The target is the autoproteolytic subunit of bacterial DNA polymerase V, an error-prone translesion polymerase: MTDKPESDDFPPLMASSVMAGFPSPAEQYIDTKLDLNRLLAPHAAATFFVRASGDSMTGVGIHSGDILVVDRSLEAVDGSIVIAAVDNDFTVKRLRKTPRRICLESANPEFADIELSSESELRLFGVVTAVIHRFVRLK

The starting design is a 63-residue minibinder: PPLSIKSKDGVYELEIFFPFGGDDDDDEKARILRELRRLLSSKNAGSAATRKKIIDLFEKLVQ

The predicted pose of the binder on its target:
């Protein structure tokens, strides 16, 4: 056995399924089509995806098992949903950034916010730009 | 394969996928990914020292 075939990976099925249901605009057959890669990852080199587990952000529509699109080239601002680490622990939270304080808020009242002191080490890894919530899990 | 990173208390589990760069055009990022996979698979992945290494390497990866 000198090689393995690698030709049948199907990570694009989610994008292909959506595009298969879209009609072309009637104006031209060489027309603008919905390209989910360009829509979701306009800065391809700066984009990664995260499958989230947990319920701390359900108030902004992020549920366990969802896929988050993260863009690390965007500057996080007040209200951004971010992938971050506080004292070397990863989390997904809403950044609250005002002149008076910086904290990481949960979007679920059953989960505590993370207050940052001057001694806390906050690292931001990117801004969540989209949530992909699948009702049917495809192979 | 995706990177699987758990929060300290187990409340979050993150699977991280990089959608572009199928070839290893960036030898440094490839080395960082290999080391991250090694650390995440170790029995010490939950220790404070190993978690710091993971975060430091991830920061380099996403710069």
């Amino acid at each position: 056995m000198t090689d393995k075939p690698e030709s049948d990976d199907f990570p694009p099925l989610m994008a292909s399924s959506v595009m298969a249901g879209f009609p072309s605009p009637a104006e031209q057959y060489i027309d603008t089509k919905l390209d989910l890669n360009r829509l979701l990852a306009p800065h391809a080199a700066a984009t990664f995806f995260v499958r989230a587990s947990g319920d701390s952000m359900t108030g902004v529509g992020i549920h366990s098992g969802d896929i988050l699109v993260v863009d690390r080239s965007l500057e996080a601002v007040d209200g951004s949903i971010v992938i971050a680490a506080v004292d070397n622990d990863f989390t997904v939270k809403r950044l609250r950034k005002t002149p008076r304080r910086i904290c990481l808020e949960s979007a679920n009242p059953e989960f505590a916010d993370i207050e940052l002191s001057s001694e806390s080490e906050l690292r931001l890894f990117g801004v969540v730009t989209a949530v992909i919530h699948r009702f049917v899990r495809l192979k | 394969p995706p990177l699987s990173i758990k929060s300290k208390d187990g409340v979050y589990e993150l699977e991280i996928f990089f959608p572009f760069g199928g070839d290893d055009d960036d030898d440094e990022k490839a080395r960082i990914l290999r080391e991250l996979r090694r650390l995440l698979s170790s029995k010490n992945a939950g220790s404070a020292a190993t978690r710091k290494k993971i975060i430091d390497l991830f920061e380099k990866l996403v710069q």

At the site, the binder's second strand and the following loop pair with the backbone of target Phe49, Arg51 and Ser53. The binder's second helix covers target Phe48, Phe90 and Phe125, an aromatic patch bordered by the charged Arg72, Asp89 and Arg123. All structures and binding effects here are computed, not measured. Each variant makes replacements in the running best binder, initially the starting design.

What happens when p.Ile16Trp in the second strand joins p.Arg51Ser, p.Leu61Gln and p.Val62Glu in the second helix? The variant is inferior by the score and is dropped. Beforehand, binder Ile16 and Val62 both touch target Phe48, binder Arg51 forms a salt bridge with target Asp89, and binder Leu61 hardly participates. Afterward, the binder cannot be placed reliably. Extra bulk or a charge beside the aromatic patch may be responsible, but no replacement is isolated.

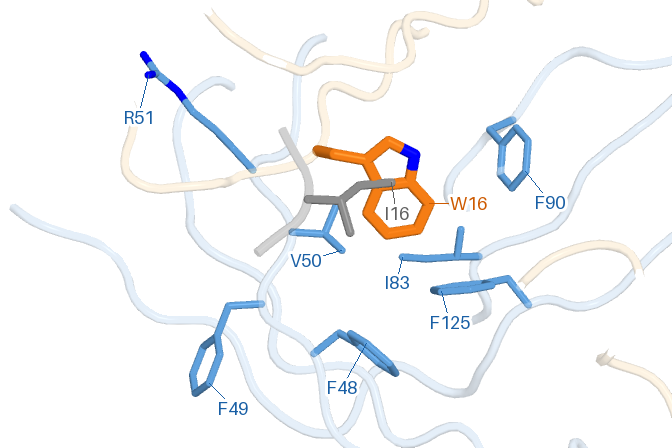
The p.Ile16Trp replacement, with the old side chain gray, the new one orange, and target residues including Phe48, Val50 and Phe90 blue. In every panel, a dashed line is a polar contact in that particular model; some don't hold up in repeat predictions, and the text doesn't count them.

How does p.Phe58Gly fare in the second helix? It is expected to hurt. Binder Phe58 rests against target Phe48, Phe90 and Phe125, and with glycine no dependable binding arrangement emerges. Losing the ring probably leaves a hydrophobic gap, and glycine may also loosen the helix.

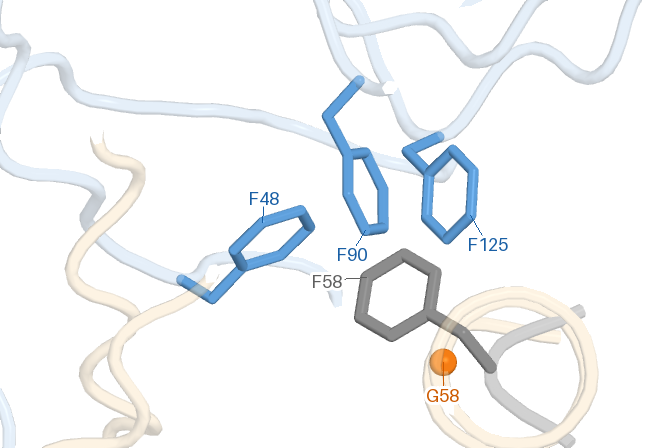
The p.Phe58Gly replacement beside target Phe48, Phe90 and Phe125.

What about reversing a strand charge with p.Glu15Arg? This variant is expected to be a weaker binder. Binder Glu15 holds target Arg51 through backbone pairing, packing and a salt bridge. With arginine, the binder's placement becomes uncertain, plausibly because attraction turns into repulsion.

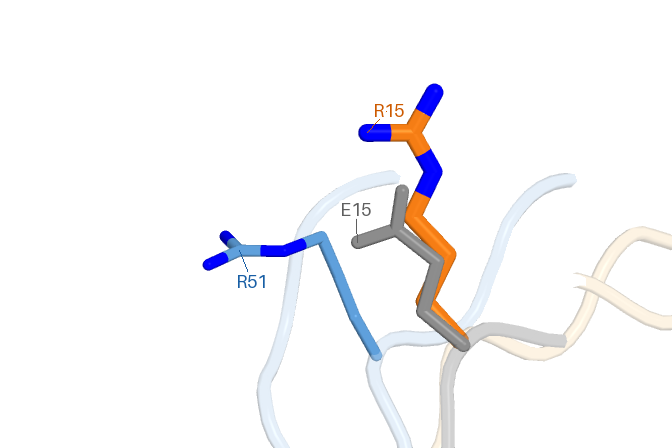
The p.Glu15Arg replacement beside target Arg51.

What comes of combining p.Glu13Asp, p.Glu15Asp, p.Pro19Ala and p.Phe58Asp? By the score, the result is inferior, so the starting design stays. The binder's two strand glutamates originally pair with target Ser53 and Arg51, while its loop Pro19 touches target Phe49. The variant yields no trustworthy complex. A carboxylate at binder position 58, facing aromatic rings, is a reasonable suspect, though the other replacements may contribute.

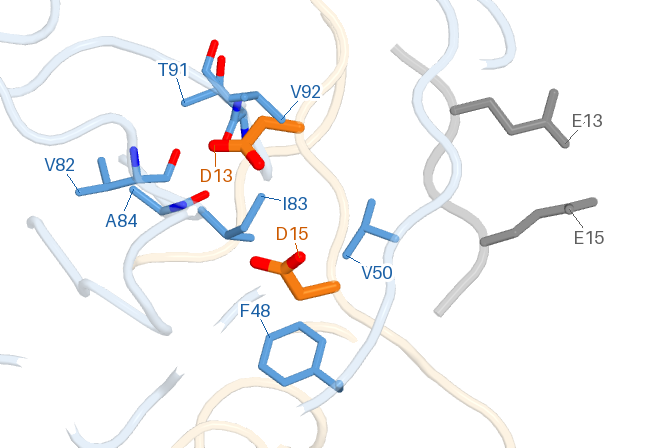
The p.Glu13Asp and p.Glu15Asp replacements, overlaid on the earlier design's pose, with target Phe48, Val50, Ile83 and Val92.

Does removing a helix charge with p.Asp56Asn matter? The score is essentially unchanged, and the running best keeps Asp56. Its salt bridge to target Arg123 becomes a hydrogen bond, while binder Lys52 no longer sits close to that same positive residue. Reduced attraction and reduced repulsion may roughly cancel.

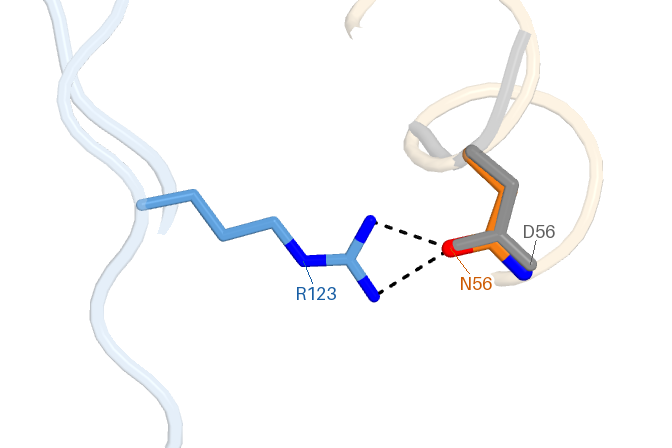
The p.Asp56Asn replacement beside target Arg123.

What do p.Lys8Arg, p.Glu13Ser, p.Pro19Trp and p.Val62Phe do together? They are expected to make little difference and are not kept. In a binder loop, Arg8 adds a hydrogen bond to the backbone of target Asp87 and leans on target Asp89. The other replaced positions keep their partners, with Ser13 preserving the backbone pairing to target Ser53. Elsewhere, binder Leu14 reaches target Ala52, but binder Phe18 and Phe20 lose packing, perhaps offsetting the gains.

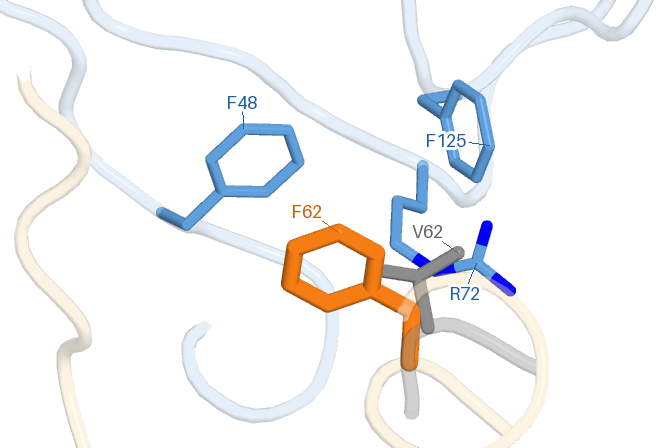
The p.Val62Phe replacement beside target Phe48, Arg72 and Phe125.

How does the binder respond to p.Ser7Arg, p.Glu13Gln and p.Glu15Tyr? Weaker binding is expected. Binder Ser7, in a loop, only grazes target Asp89 and Phe90, whereas both glutamates belong to the paired strand. The new contacts cannot be read with confidence. Losing the salt bridge to target Arg51 would fit the earlier results at binder position 15, but remains an inference.

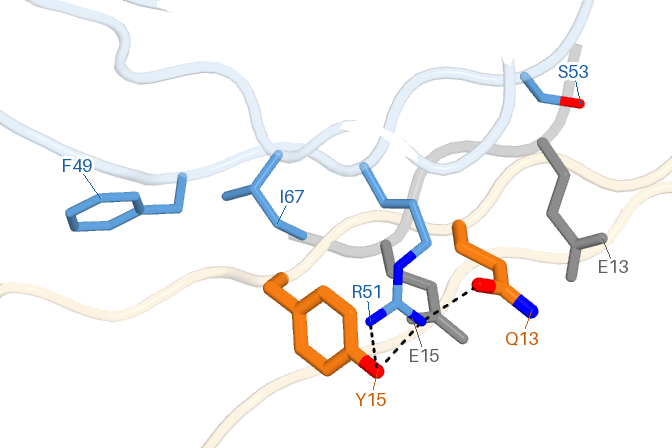
The p.Glu15Tyr and p.Glu13Gln replacements with target Phe49, Arg51, Ser53 and Ile67.

What does p.Leu14Phe do in the second strand? It is superior by the score and gives a new running best. Binder Leu14 touches target Val50 and Phe90; phenylalanine keeps both and reaches Ala52, Thr91 and Val92 too. The broader ring seems to fill this largely hydrophobic surface more completely. Binder Tyr12 and Ile16 also gain packing, while binder Phe20 leaves target Ala41.

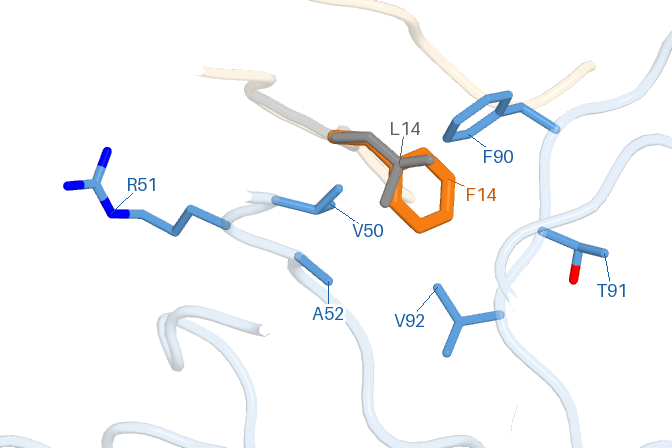
The p.Leu14Phe replacement among target Val50, Ala52, Phe90, Thr91 and Val92.

With Phe14 in place, what follows from p.Glu13Gln, p.Ile55Asn and p.Val62Asp? The set is expected to hurt badly. In the running best, binder Ile55 lies against target Ala85, Asn88 and Arg123, and binder Val62 against target Phe48 and Phe125. The variant has no convincing docked position. Making this helix face polar probably undermines its packing, although the strand replacement cannot be excluded.

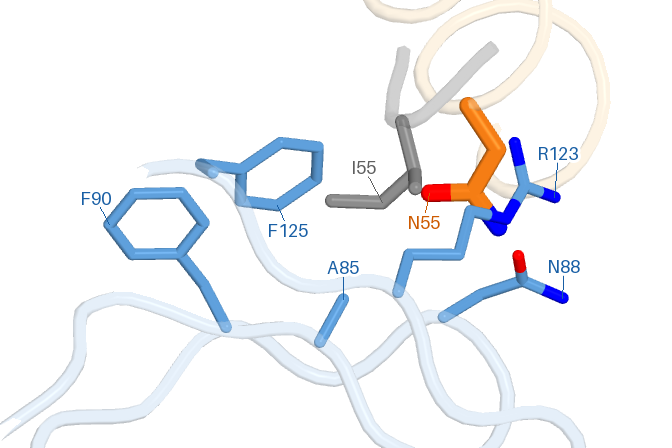
The p.Ile55Asn replacement, overlaid on the earlier design's pose, with target Ala85, Asn88, Phe90, Arg123 and Phe125.

Where do p.Lys8Arg, p.Glu13Asp and p.Ile55Val lead? This variant is expected to be a stronger binder, and all three carry forward. Binder Arg8 keeps its backbone hydrogen bond to target Asp89 and adds a salt bridge there. Binder Val55, though smaller, retains its predecessor's partners and adds target Phe90 and Phe125. Binder Asp13 still hydrogen-bonds to target Ser53, but no longer backbone to backbone. Binder Ser7 and Asp9 gain polar contacts too, so a better-seated loop may share the credit.

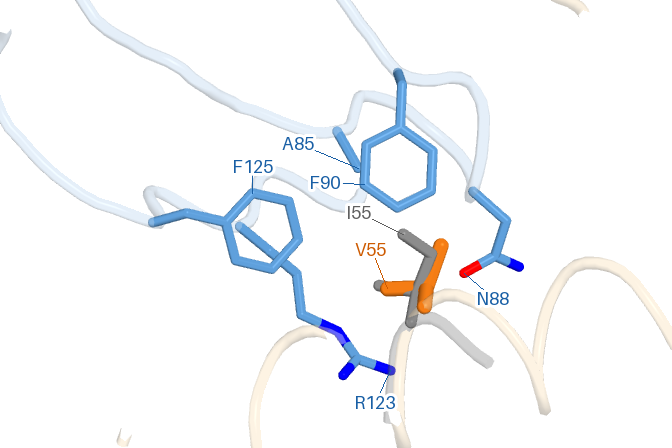
The p.Ile55Val replacement among target Ala85, Asn88, Phe90, Arg123 and Phe125.

What is the effect of p.Tyr12Ile, p.Phe17Gln, p.Phe20Leu and p.Val62Ile? The combination is inferior by the score and is set aside. In the binder's loops, Ile12 lacks tyrosine's hydrogen bond to the backbone of target Val92, Gln17 loses backbone pairing with target Phe49, and Leu20 finds no lasting partner. Binder Arg8 also loses its bonds to target Asp89. These losses apparently outweigh the gains, which include binder Ile62 reaching target Phe125.

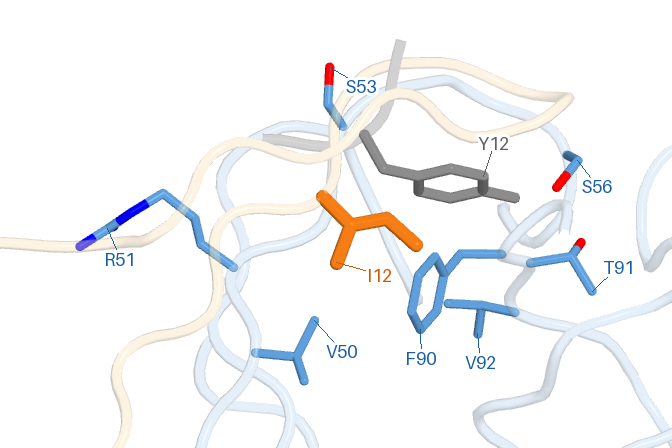
The p.Tyr12Ile replacement with target Val50, Phe90, Thr91 and Val92.

How do p.Asp13Glu, p.Phe58Trp and p.Val62Leu compare with the running best? A much weaker binder is expected. Binder Glu13 loses the hydrogen bond to target Ser53, and binder Arg8 and Asp9 lose hydrogen bonds too. Yet binder Trp58 still meets target Phe90 and Phe125, and binder Leu62 adds target Phe125. Bulkier helix residues might unseat the strand and loop, but the contacts do not fully explain so large a drop.

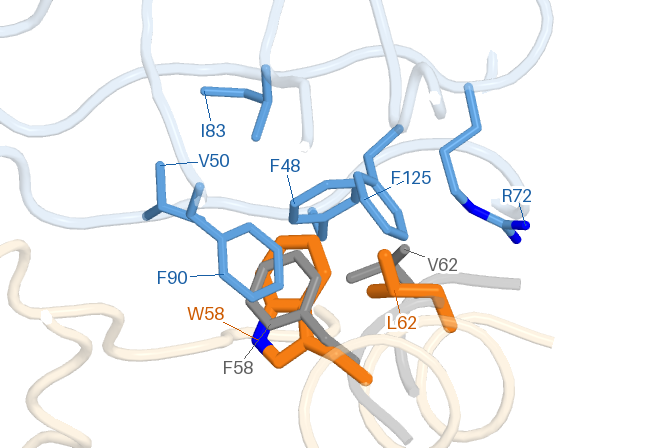
The p.Val62Leu and p.Phe58Trp replacements with target Phe48, Arg72, Phe90 and Phe125.

And what of p.Tyr12Pro, p.Asp13Val, p.Phe17Leu and p.Val62Ile? Together they are expected to help, and the variant becomes the running best. The binder shifts on the target. Its Val13 regains backbone pairing with target Ser53 and touches target Phe90 and Thr91, consistent with valine's liking for strands and nonpolar neighbors. Binder Leu17 stays paired with target Phe49 while reaching Val50, Arg51 and Ile67, and binder Ile62 adds target Phe125. Binder Pro12 gives up tyrosine's contacts. Closer packing along the strand may compensate, though no single replacement can claim the gain.

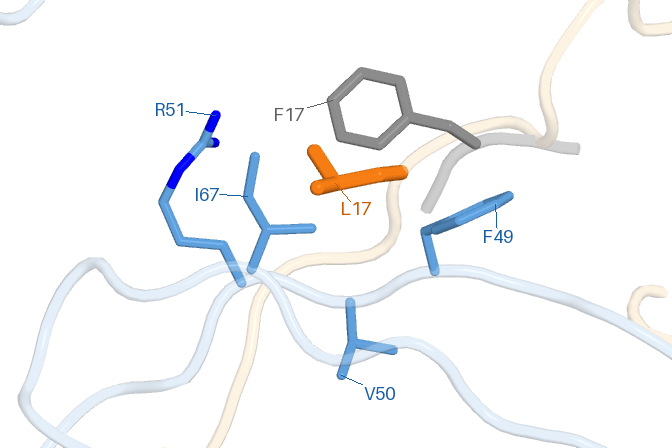
The p.Phe17Leu replacement beside target Phe49, Val50, Arg51 and Ile67.

What happens with p.Pro12Ser, p.Val13Phe, p.Phe20Trp and p.Ile62Ala? The score rates this variant far inferior. Binder Pro12 and Phe20 scarcely meet the target beforehand, whereas Val13 and Ile62 are well engaged. No reliable complex is predicted afterward. Phenylalanine may crowd the strand, while alanine may be too short to cover target Phe48 and Phe125.

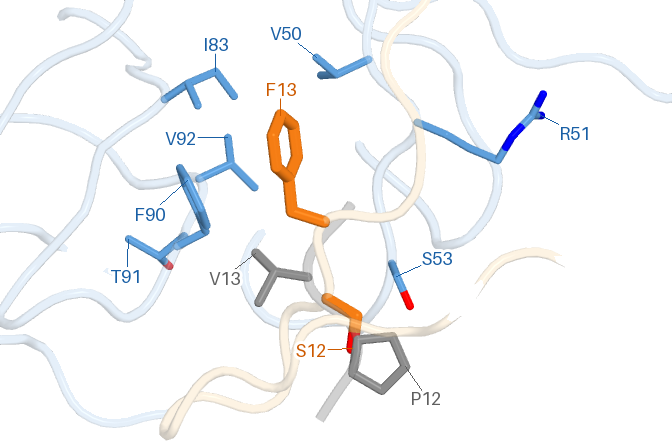
The p.Val13Phe and p.Pro12Ser replacements with target Val50, Ser53, Phe90 and Thr91.

Does p.Lys52Arg in the second helix change anything? It is about level by the score, so Lys52 stays. Both side chains touch target Asn88. Arginine adds a salt bridge to target Glu121 but also approaches the positive target Arg123, which may cancel the benefit.

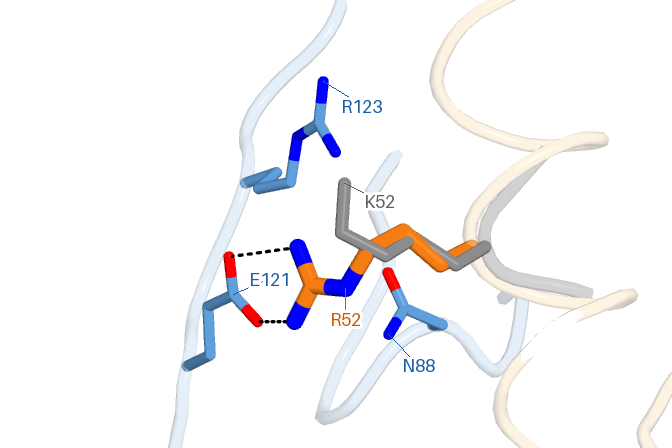
The p.Lys52Arg replacement beside target Asn88, Glu121 and Arg123.

What results from p.Lys6Gln, p.Phe14Arg, p.Phe20Gln and p.Arg51Gly? They are expected to hurt greatly and are discarded. Binder Lys6 and Phe20 are peripheral, but binder Phe14 nestles against target Val50, Ile83 and Phe90, and binder Arg51 hydrogen-bonds to the target backbone at Asp87 and Asn88. The variant's binding position is unresolved. A charge in the hydrophobic site and a glycine in the helix are both plausible causes.

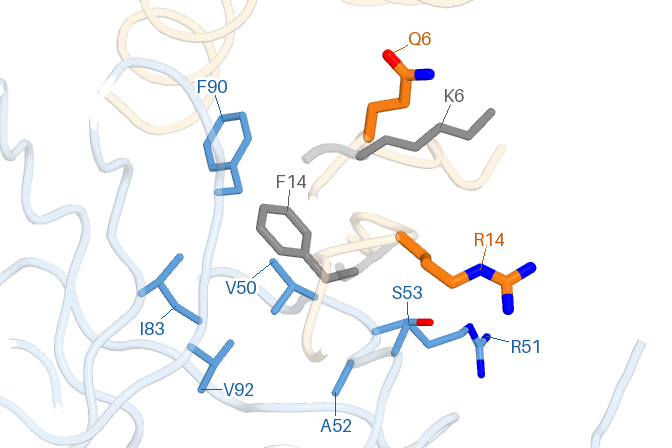
The p.Phe14Arg and p.Lys6Gln replacements with target Val50, Ala52, Ile83 and Phe90.

The overall best design is: PPLSIKSRDGVPVFEILFPFGGDDDDDEKARILRELRRLLSSKNAGSAATRKKIVDLFEKLIQ

It carries p.Lys8Arg, p.Tyr12Pro, p.Glu13Val, p.Leu14Phe, p.Phe17Leu, p.Ile55Val and p.Val62Ile. It is far superior to the start by the score, and its interface is predicted with confidence.

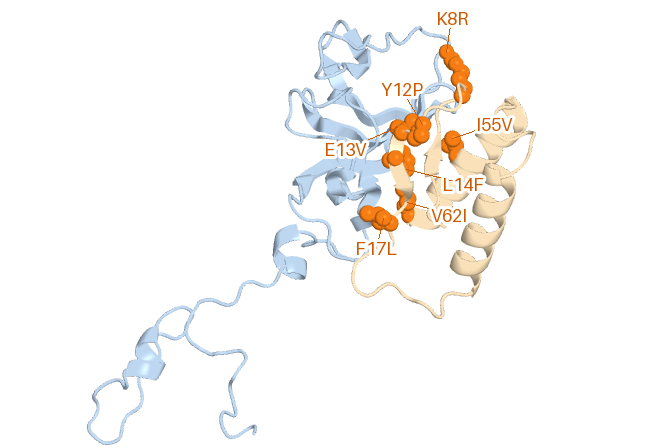
The final complex, with the target pale blue, the binder pale orange, and side chains that differ from the start as orange spheres.

Against this target, the predictions favor a paired strand beside a hydrophobic helix face. Binder positions 13, 15 and 17 supply the backbone pairing. Single replacements give the clearest side-chain lessons: binder Phe14 against target Val50 and Phe90, binder Glu15 opposite target Arg51, and binder Phe58 on the aromatic patch. Combined replacements support, less directly, aliphatic residues at binder positions 13, 17, 55 and 62. Around this core, the favored design matches charges, with its Arg8 meeting target Asp89 and its Asp56 and Glu59 meeting target Arg123, although asparagine serves about equally at 56.

The predictions disfavor a positive charge at binder position 15 and removal of the ring at 58. With less certainty about individual causes, they also argue against polar or charged residues at 14, 55, 58 and 62, and against assuming that bigger is better: variants carrying Phe13, Trp16 or Trp58 are all expected to be weaker binders.